Q: The target is a putative pterin-4-alpha-carbinolamine dehydratase from Alphaproteobacteria.

Target sequence: MHKLKENELLALTQDCPRWKIDPDGKSIRADLSFADFKAAFAFMVAVAAEADRLDHHPEWFNVYNRVQIRLTTHDADAVTDRDQALARFIEQAALSSGVSPATSPA

Starting nanobody, numbered sequentially along the chain: QVQLQESGGGLVQPGGSLRLSCIASGRTPSLKAVGWFRQVPGKERTFVSGIILSKGDTYYVNSVKGRFTISRDRAKNTVYLQMNSLKPEDTAVYYCAALGKYRIIAYWGQGTQVTVSS

Predicted structure:
């Protein structure tokens, strides 16, 4: 397990623009919108399968067509290579499920 | 941990009906939704139907709308898939899956075979 350095974390958010770094630098978040719950459900199932393969089950929250995800590794109190792998997968899975375009940075 | 068990699969003629059950047991983590998926050999699992446990809203893939009905019995911790007007293309292994409300996790049953053939 490898904690991401600041430059690695920034590169991840550049490669995967839906991910935003939390103010403390210890987690990243995405807020994803899909056309309907059917699309969101299919997406969440796909992500859960990859989370299981990585043995890494971070937090999510879903209301109808929206899925909010927070990635951090609690044992490391940081974003790690496991979070990075899942974030990259989530970016691609969201595109495959027809996610709405990334919103502007807050 | 939640443990899921499917039942109700079998062999049926075209136009027939089957009712699948998915029973949740064990420790009760918070769950968001339960869904049915199906898999034909050599292909990935695909979404069939889902139900949101808080409000009871239901969802279906277009190919099964009007023929399949998902429902739940809260008292029995059971989700059902009523499958009517079955077609040969509905032949698959059917899996139920439950999604964690707060964690990125899914619980799966072992699958039940549905075969629609003359």
């Amino acid at each position: 397990m490898h904690k991401l350095k600041e430059n690695e974390l920034l590169a991840l958010t550049q490669d995967c623009p839906r991910w935003k770094i939390d103010p403390d630098g210890k987690s990243i978040r995405a807020d994803l919108s899909f056309a309907d719950f059917k699309a969101a459900f299919a997406f969440m199932v796909a992500v859960a399968a990859e989370a299981d393969r990585l043995d890494h089950h971070p937090e999510w929250f879903n209301v109808y067509n929206r899925v909010q995800i927070r990635l951090t590794t609690h044992d490391a109190d940081a974003v790690t290579d496991r979070d990075q792998a899942l974030a990259r997968f989530i970016e691609q899975a969201a595109l495959s499920s027809g996610v709405s375009p990334a919103t502007s940075p807050a | 941990q939640v443990q899921l068990q499917e039942s109700g699969g079998g062999l049926v003629q075209p136009g027939g009906s089957l009712r699948l059950s998915c029973i949740a047991s064990g420790r009760t983590p918070s769950l968001k939704a339960v869904g049915w998926f199906r898999q034909v050999p050599g292909k990935e699992r695909t979404f069939v139907s889902g139900i949101i446990l808080s409000k009871g809203d239901t969802y279906y893939v277009n190919s099964v709308k009007g023929r399949f009905t998902i429902s739940r019995d809260r008292a029995k911790n059971t989700v059902y898939l009523q499958m009517n007007s079955l077609k040969p293309e509905d032949t698959a292994v059917y899996y139920c899956a439950a999604l964690g409300k707060y964690r990125i996790i899914a619980y799966w049953g072992q699958g039940t075979q549905v075969t629609v053939s003359s």

A: All structures here are predicted, and every verdict on binding is computed from them rather than measured.

Q: What does L99I do in the nanobody's CDR3?

A: It is predicted to strengthen binding and becomes the working design. Leucine lies against target F41, M44, V45 and W60, while isoleucine keeps only F41 and M44, and the nanobody's framework F37 loses target V45. These contacts do not explain the gain.

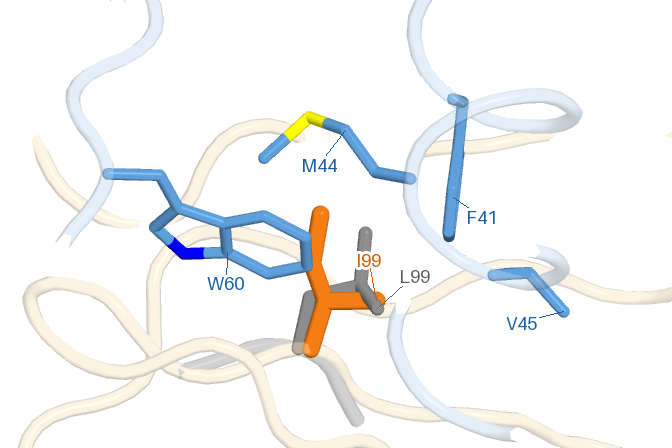
L99I beside target F41, M44, V45 and W60, with the old side chain gray, the new one orange and target residues blue. The close-ups each come from a single predicted structure, whose polar contacts are dashed; the text goes by what most predictions agree on, which may be fewer bonds.

Q: What about K101R/Y102R/R103Y, further along CDR3?

A: Predicted affinity falls sharply, so the working design stands. Position 101 still only grazes target W60, and 102 and 103 keep their backbone hydrogen bonds to it. Tyrosine at 103 rests against target E59 but lacks arginine's hydrogen bond to the target H57 backbone, a possible cause of the loss. The nanobody's I104 also loses target E59.

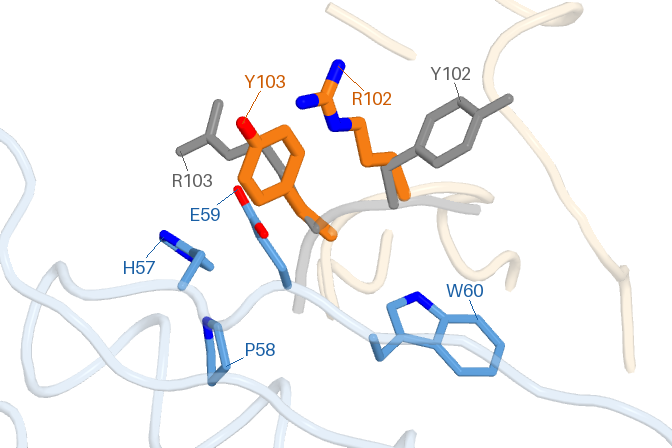
R103Y and Y102R near target H57, P58, E59 and W60.

Q: How does Y59M/Y102L/I104P fare?

A: It is expected to be a much weaker binder and is dropped. No reliable pose emerges. In the working design, CDR2's Y59 touches target F37 and Y64, while Y102 and I104 pair their backbones with target W60 and P58. Proline has no amide hydrogen and could disrupt that pairing, though its effect is not isolated.

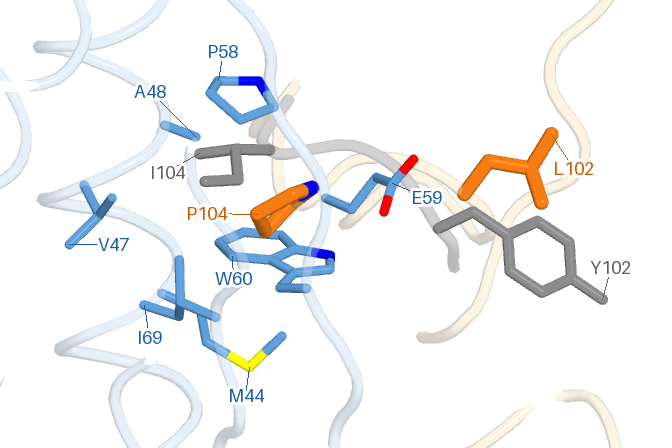
I104P and Y102L, laid onto the earlier design's pose, near target M44, P58, E59 and W60.

Q: And I52V/I99F/I105V?

A: The modelled interaction gets far weaker, and the variant is set aside. Its placement is uncertain. The original isoleucines meet target F37 from CDR2 position 52, F41 and M44 from 99, and H57 from 105. The valines may reach less well, or phenylalanine may crowd its site.

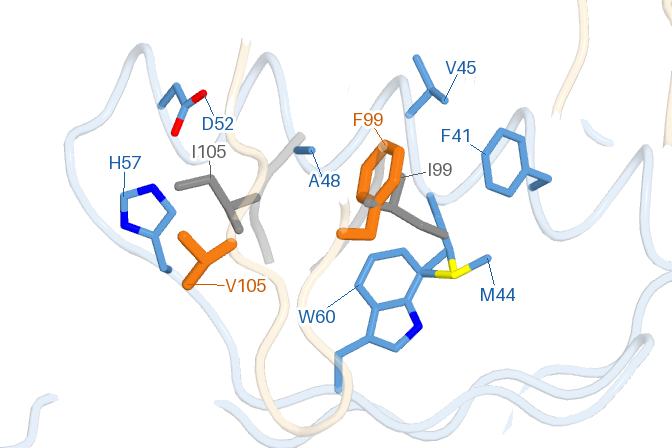
I99F and I105V with target F41, M44, V45 and H57.

Q: What happens with I104A?

A: Predicted affinity rises, and the substitution is carried forward. Alanine gives up isoleucine's contacts with target V47, A48, A51 and E59, but keeps P58, W60 and the backbone hydrogen bond to P58. Neighboring R103 now lies against target E59. A small side chain may let the loop settle more comfortably beside the target's strand.

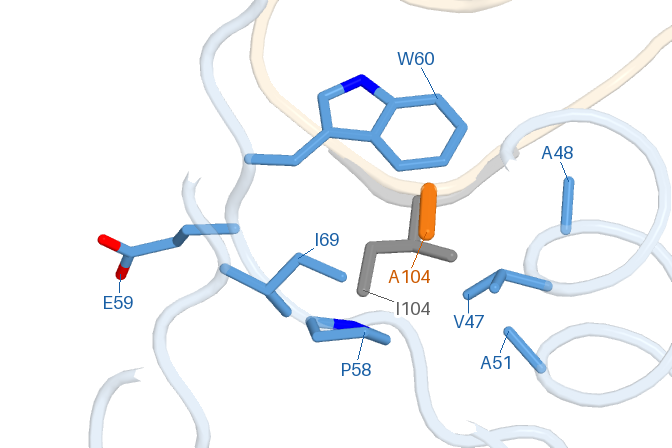
I104A among target V47, A48, A51, P58, E59 and W60.

Q: What does R103Y do by itself?

A: It is predicted to weaken binding greatly, so arginine stays. The variant cannot be placed with confidence. R103 hydrogen-bonds to the target H57 backbone and lies along acidic E59, a setting that plausibly suits a long, flexible, positive side chain better than a neutral ring.

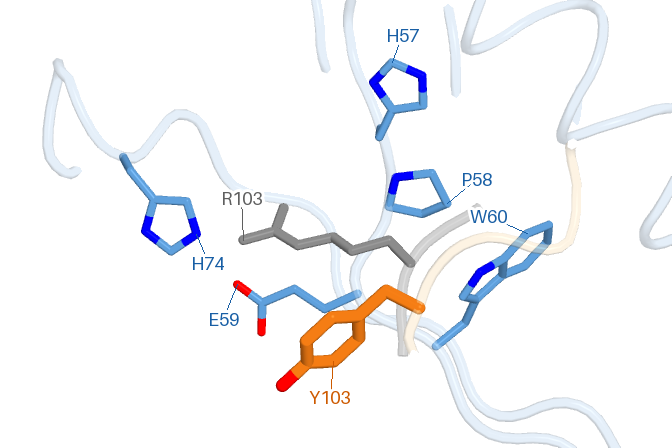
R103Y near target H57, P58, E59 and W60.

Q: How about K101I/R103Q/I105E?

A: A much weaker binder is expected, and the working design is unchanged. There is no dependable pose to inspect. K101 only brushed target W60, and I105 rested on target H57. Glutamine at 103 can donate hydrogen bonds but lacks arginine's reach and charge, which may matter, although the other substitutions could contribute.

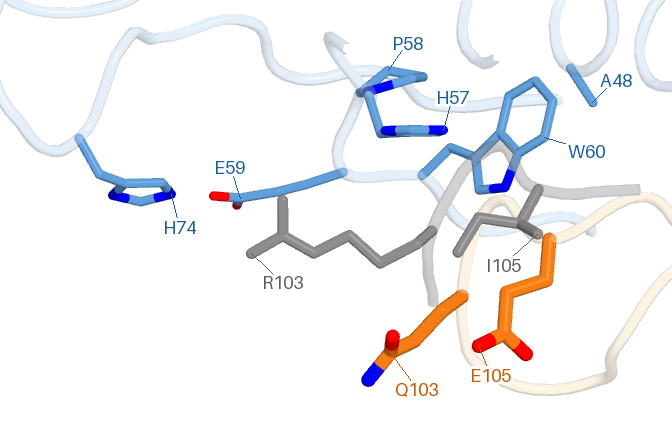
R103Q and I105E near target A48, H57, E59 and W60.

Q: And R103S alone?

A: Predicted affinity drops steeply, and serine is not kept. Again the pose is unresolved. Serine is probably too short to replace arginine's contacts with target H57 and E59. With both a small and a bulky replacement faring badly, the cause seems to be the loss of arginine itself.

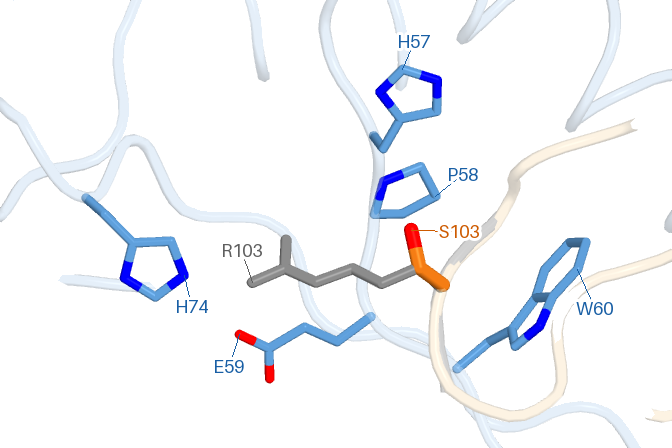
R103S beside target H57, P58, E59 and W60.

Q: What comes of D57S/I99L/R103Y?

A: The modelled interaction gets much weaker, so none is retained. No convincing complex forms in the prediction. CDR2's D57 had only marginal contact with target Y64, while I99 lay against target F41, M44 and W60. R103Y alone causes a large predicted loss, so little can be inferred about its companions.

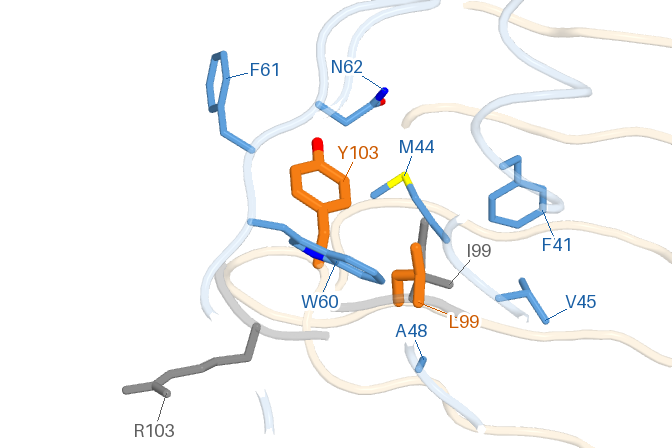
I99L and R103Y, laid onto the earlier design's pose, with target F41, M44, V45 and W60.

Q: What does V34Q do in CDR1?

A: Predicted affinity is essentially unchanged, and valine stays. Both side chains merely skim target F41, so the position seems to contribute little directly.

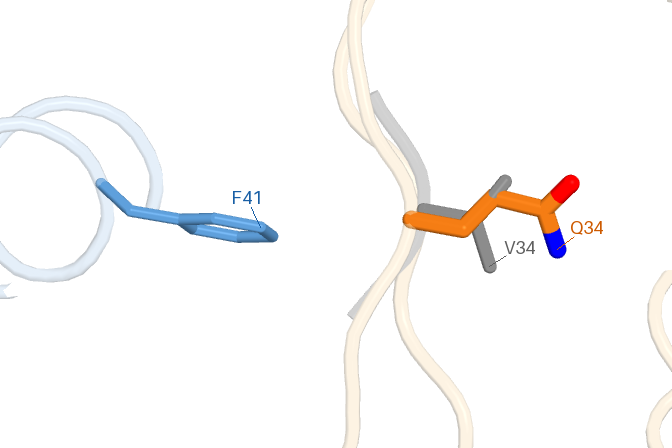
V34Q next to target F41.

Q: And I52E in CDR2?

A: The modelled interaction stays about as strong, and the substitution is not adopted. Glutamate touches target F37 as isoleucine does, perhaps through the nonpolar stem of its side chain, and the nanobody's A33 gains contact with the same ring. A charge appears tolerable here.

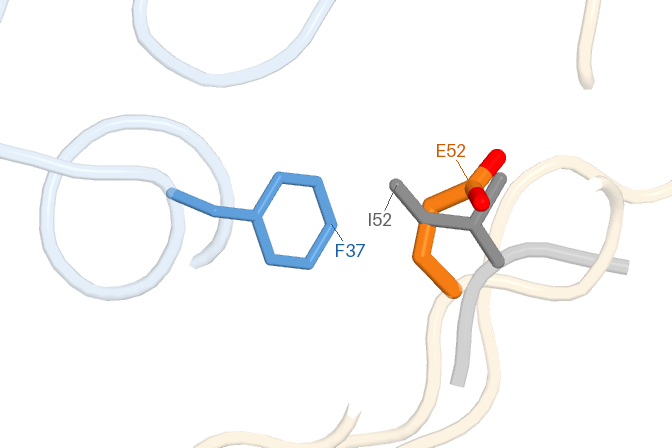
I52E next to target F37.

Q: How does Y59I/K101M/A104V turn out?

A: It is predicted to weaken binding severely and is discarded. Isoleucine at 59 keeps target F37 and trades Y64 for K38, while position 101 remains peripheral. Valine at 104 reaches target V47, A48 and A51, and R103 loses target E59, largely reversing the contact changes of I104A. The nanobody's K55 gains a hydrogen bond to target Y64. Bulk at 104 or the missing tyrosine could be responsible.

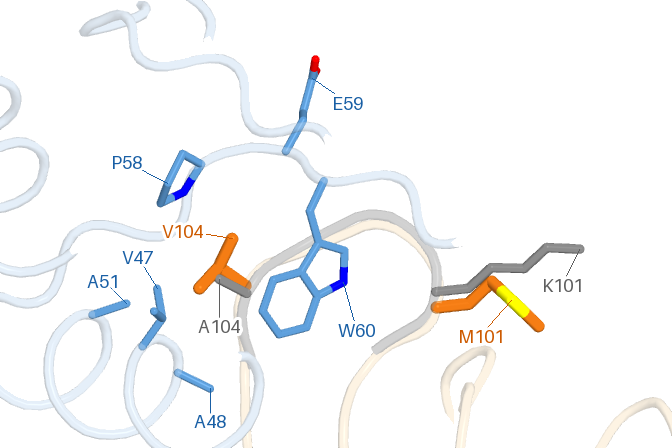
A104V and K101M with target V47, A48, A51, P58 and W60.

Q: What about K32N/K55R/I105Y, spanning the three CDRs?

A: This variant is expected to be a stronger binder and becomes the working design. N32 keeps a hydrogen bond to target N62, though lysine's backbone bond and packing there disappear. R55 has no stable partner where lysine grazed target Y64, and Y105 takes over the contact with target H57. Elsewhere, nanobody A33 gains target F37, and A97 gains target F41 as framework F47 loses it. The fit may shift favorably, but no single substitution can be credited.

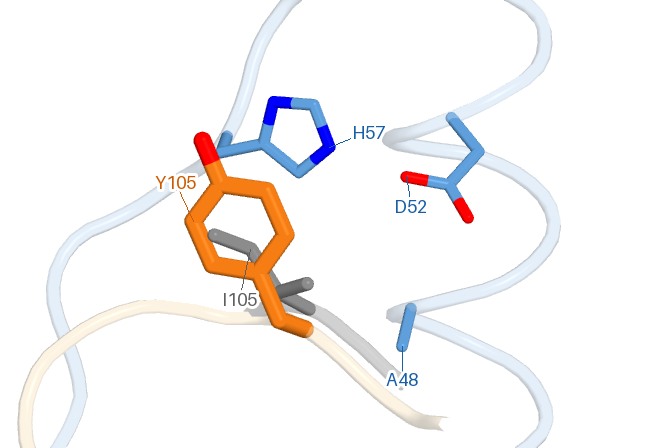
I105Y near target A48, D52 and H57.

Q: And I52F/R103H/Y105L?

A: Predicted affinity falls a long way, leaving the working design as it is. F52 extends beyond target F37 to V63 and Y64, and L105 still meets target H57. Histidine at 103 keeps target E59 and W60 but loses the hydrogen bond to the H57 backbone. That fits the earlier replacements of arginine, without proving the cause.

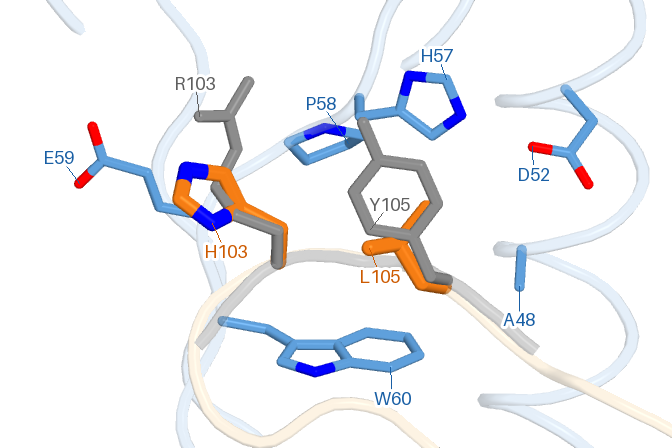
R103H and Y105L near target H57, P58, E59 and W60.

Q: What is the result of V34P/A104L/A106P?

A: The modelled interaction gets far weaker, and the variant is rejected. Its pose is unreliable. V34 sat at the fringe of target F41, and A106 at the fringe of target V45, A48 and D52. The prolines may distort their backbones, while leucine restores bulk where A104 fits against target P58 and W60.

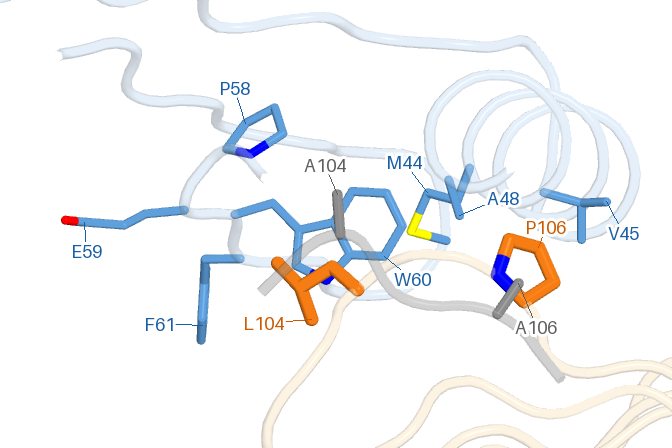
A104L and A106P, laid onto the earlier design's pose, near target V45, A48, P58 and W60.

Q: How does I52E/S54R/K101R do?

A: It is predicted to strengthen binding, and all three are carried forward. In CDR2, R54 reaches target F61 where serine had no steady partner, while E52 now only brushes target F37. R101, like lysine, hardly meets target W60. Arginine against an aromatic ring is a plausible source of the gain, especially as I52E alone made little difference earlier, but S54R is not isolated.

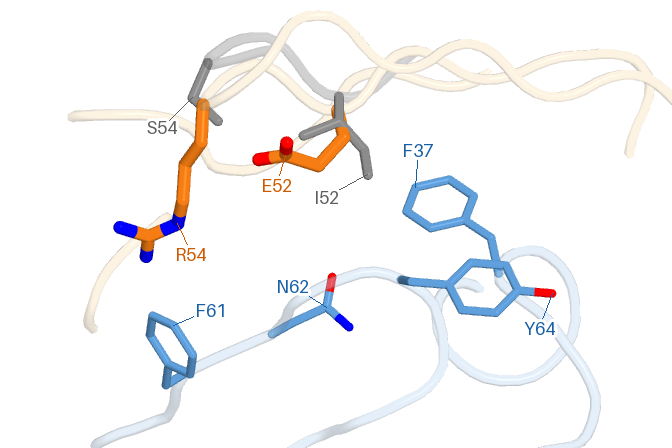
I52E and S54R with target F37, F61, N62 and Y64.

Q: What about I99H/Y102R/Y105E?

A: The modelled interaction gets stronger, making this the working design. H99 keeps target F41 and M44 and adds W60, where its flat ring may suit the aromatic surroundings. R102 preserves the backbone pairing with target W60, while E105 has only a slight hold on target H57. R103 now hydrogen-bonds to the H57 side chain instead of its backbone, and leaves target E59. Nanobody N32 gains a bond to the target N62 backbone, R55 gains target V63, and R54 loses target F61. The credit cannot be divided among these changes.

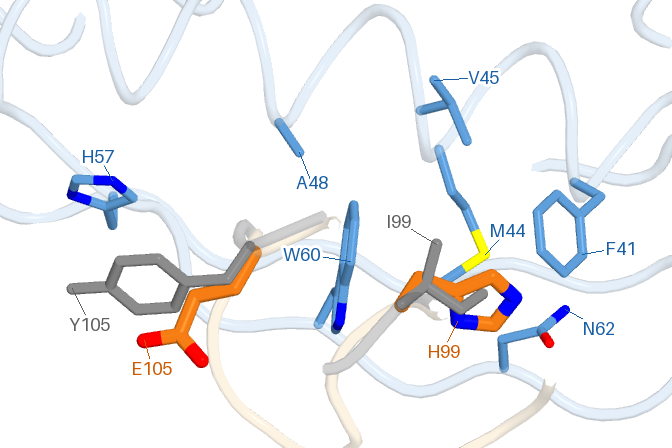
I99H and Y105E with target F41, M44, H57 and W60.

Q: And G100M in CDR3?

A: It is expected to be a far weaker binder, so glycine remains. The backbone hydrogen bond to target W60 survives, but N32 and E52 lose their bonds to the target N62 and Y64 backbones, and R55 loses target V63. Glycine may allow a loop shape or close approach that keeps the other CDRs seated.

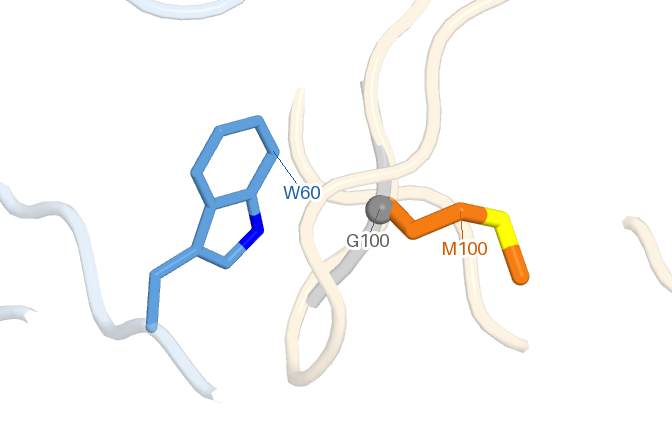
G100M beside target W60.

Q: What does G35A/G50T/E105R do?

A: Predicted affinity falls heavily, and the variant is not kept. No trustworthy pose is available. G35 in CDR1 and G50 in CDR2 lie just off target F41 and F37 respectively, so added side chains might crowd those rings. Reversing the charge at 105, near target H57, could also contribute.

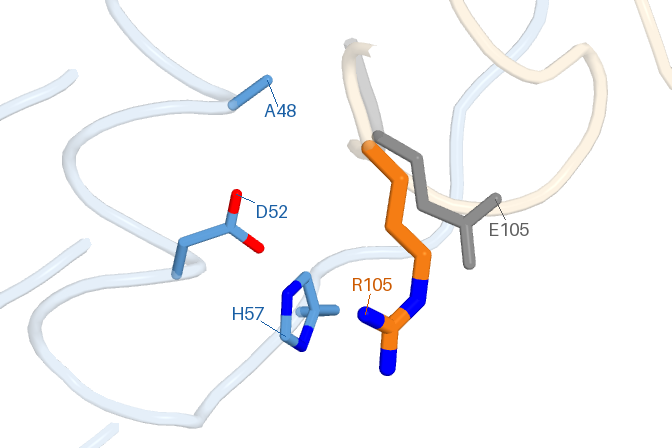
E105R near target A48, D52 and H57.

Q: Which design comes out best overall?

A: The working design reached with I99H/Y102R/Y105E. It has a confidently modelled interface and is expected to be a much stronger binder than the start, from which it differs by K32N/I52E/S54R/K55R/L99H/K101R/Y102R/I104A/I105E.

Final sequence: QVQLQESGGGLVQPGGSLRLSCIASGRTPSLNAVGWFRQVPGKERTFVSGIELRRGDTYYVNSVKGRFTISRDRAKNTVYLQMNSLKPEDTAVYYCAAHGRRRAEAYWGQGTQVTVSS

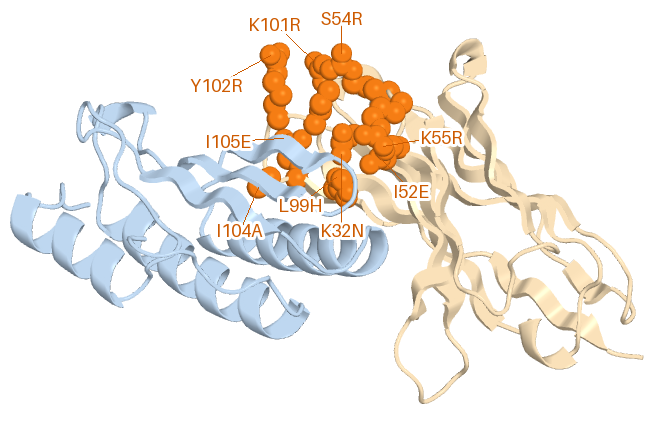
The final complex, with the target pale blue, the nanobody pale orange and side chains that differ from the start as orange spheres.

Q: What does this target want from a binder?

A: The predictions favor a CDR3 whose backbone hydrogen-bonds to target P58 and W60. Within it, they favor glycine at 100, arginine at 103 reaching target H57, and a small alanine at 104. Position 99 sits against target F41 and M44, with isoleucine preferred to leucine and histidine present in the best combination. Positions 101, 102 and 105 accept varied side chains, including charged ones.

Around that loop, nanobody A33, F37, F47, Y59, A97, A106 and W108 supply small or aromatic surfaces for the target's helical F37, K38, F41 and V45. Polar N32 and E52 hydrogen-bond to target N62 and the Y64 backbone.

The clearest things to avoid are replacing R103 and putting a bulky residue at 100. Enlarging 104, introducing prolines, replacing Y59 and filling in G35 or G50 also accompany large predicted losses, though only alongside other substitutions.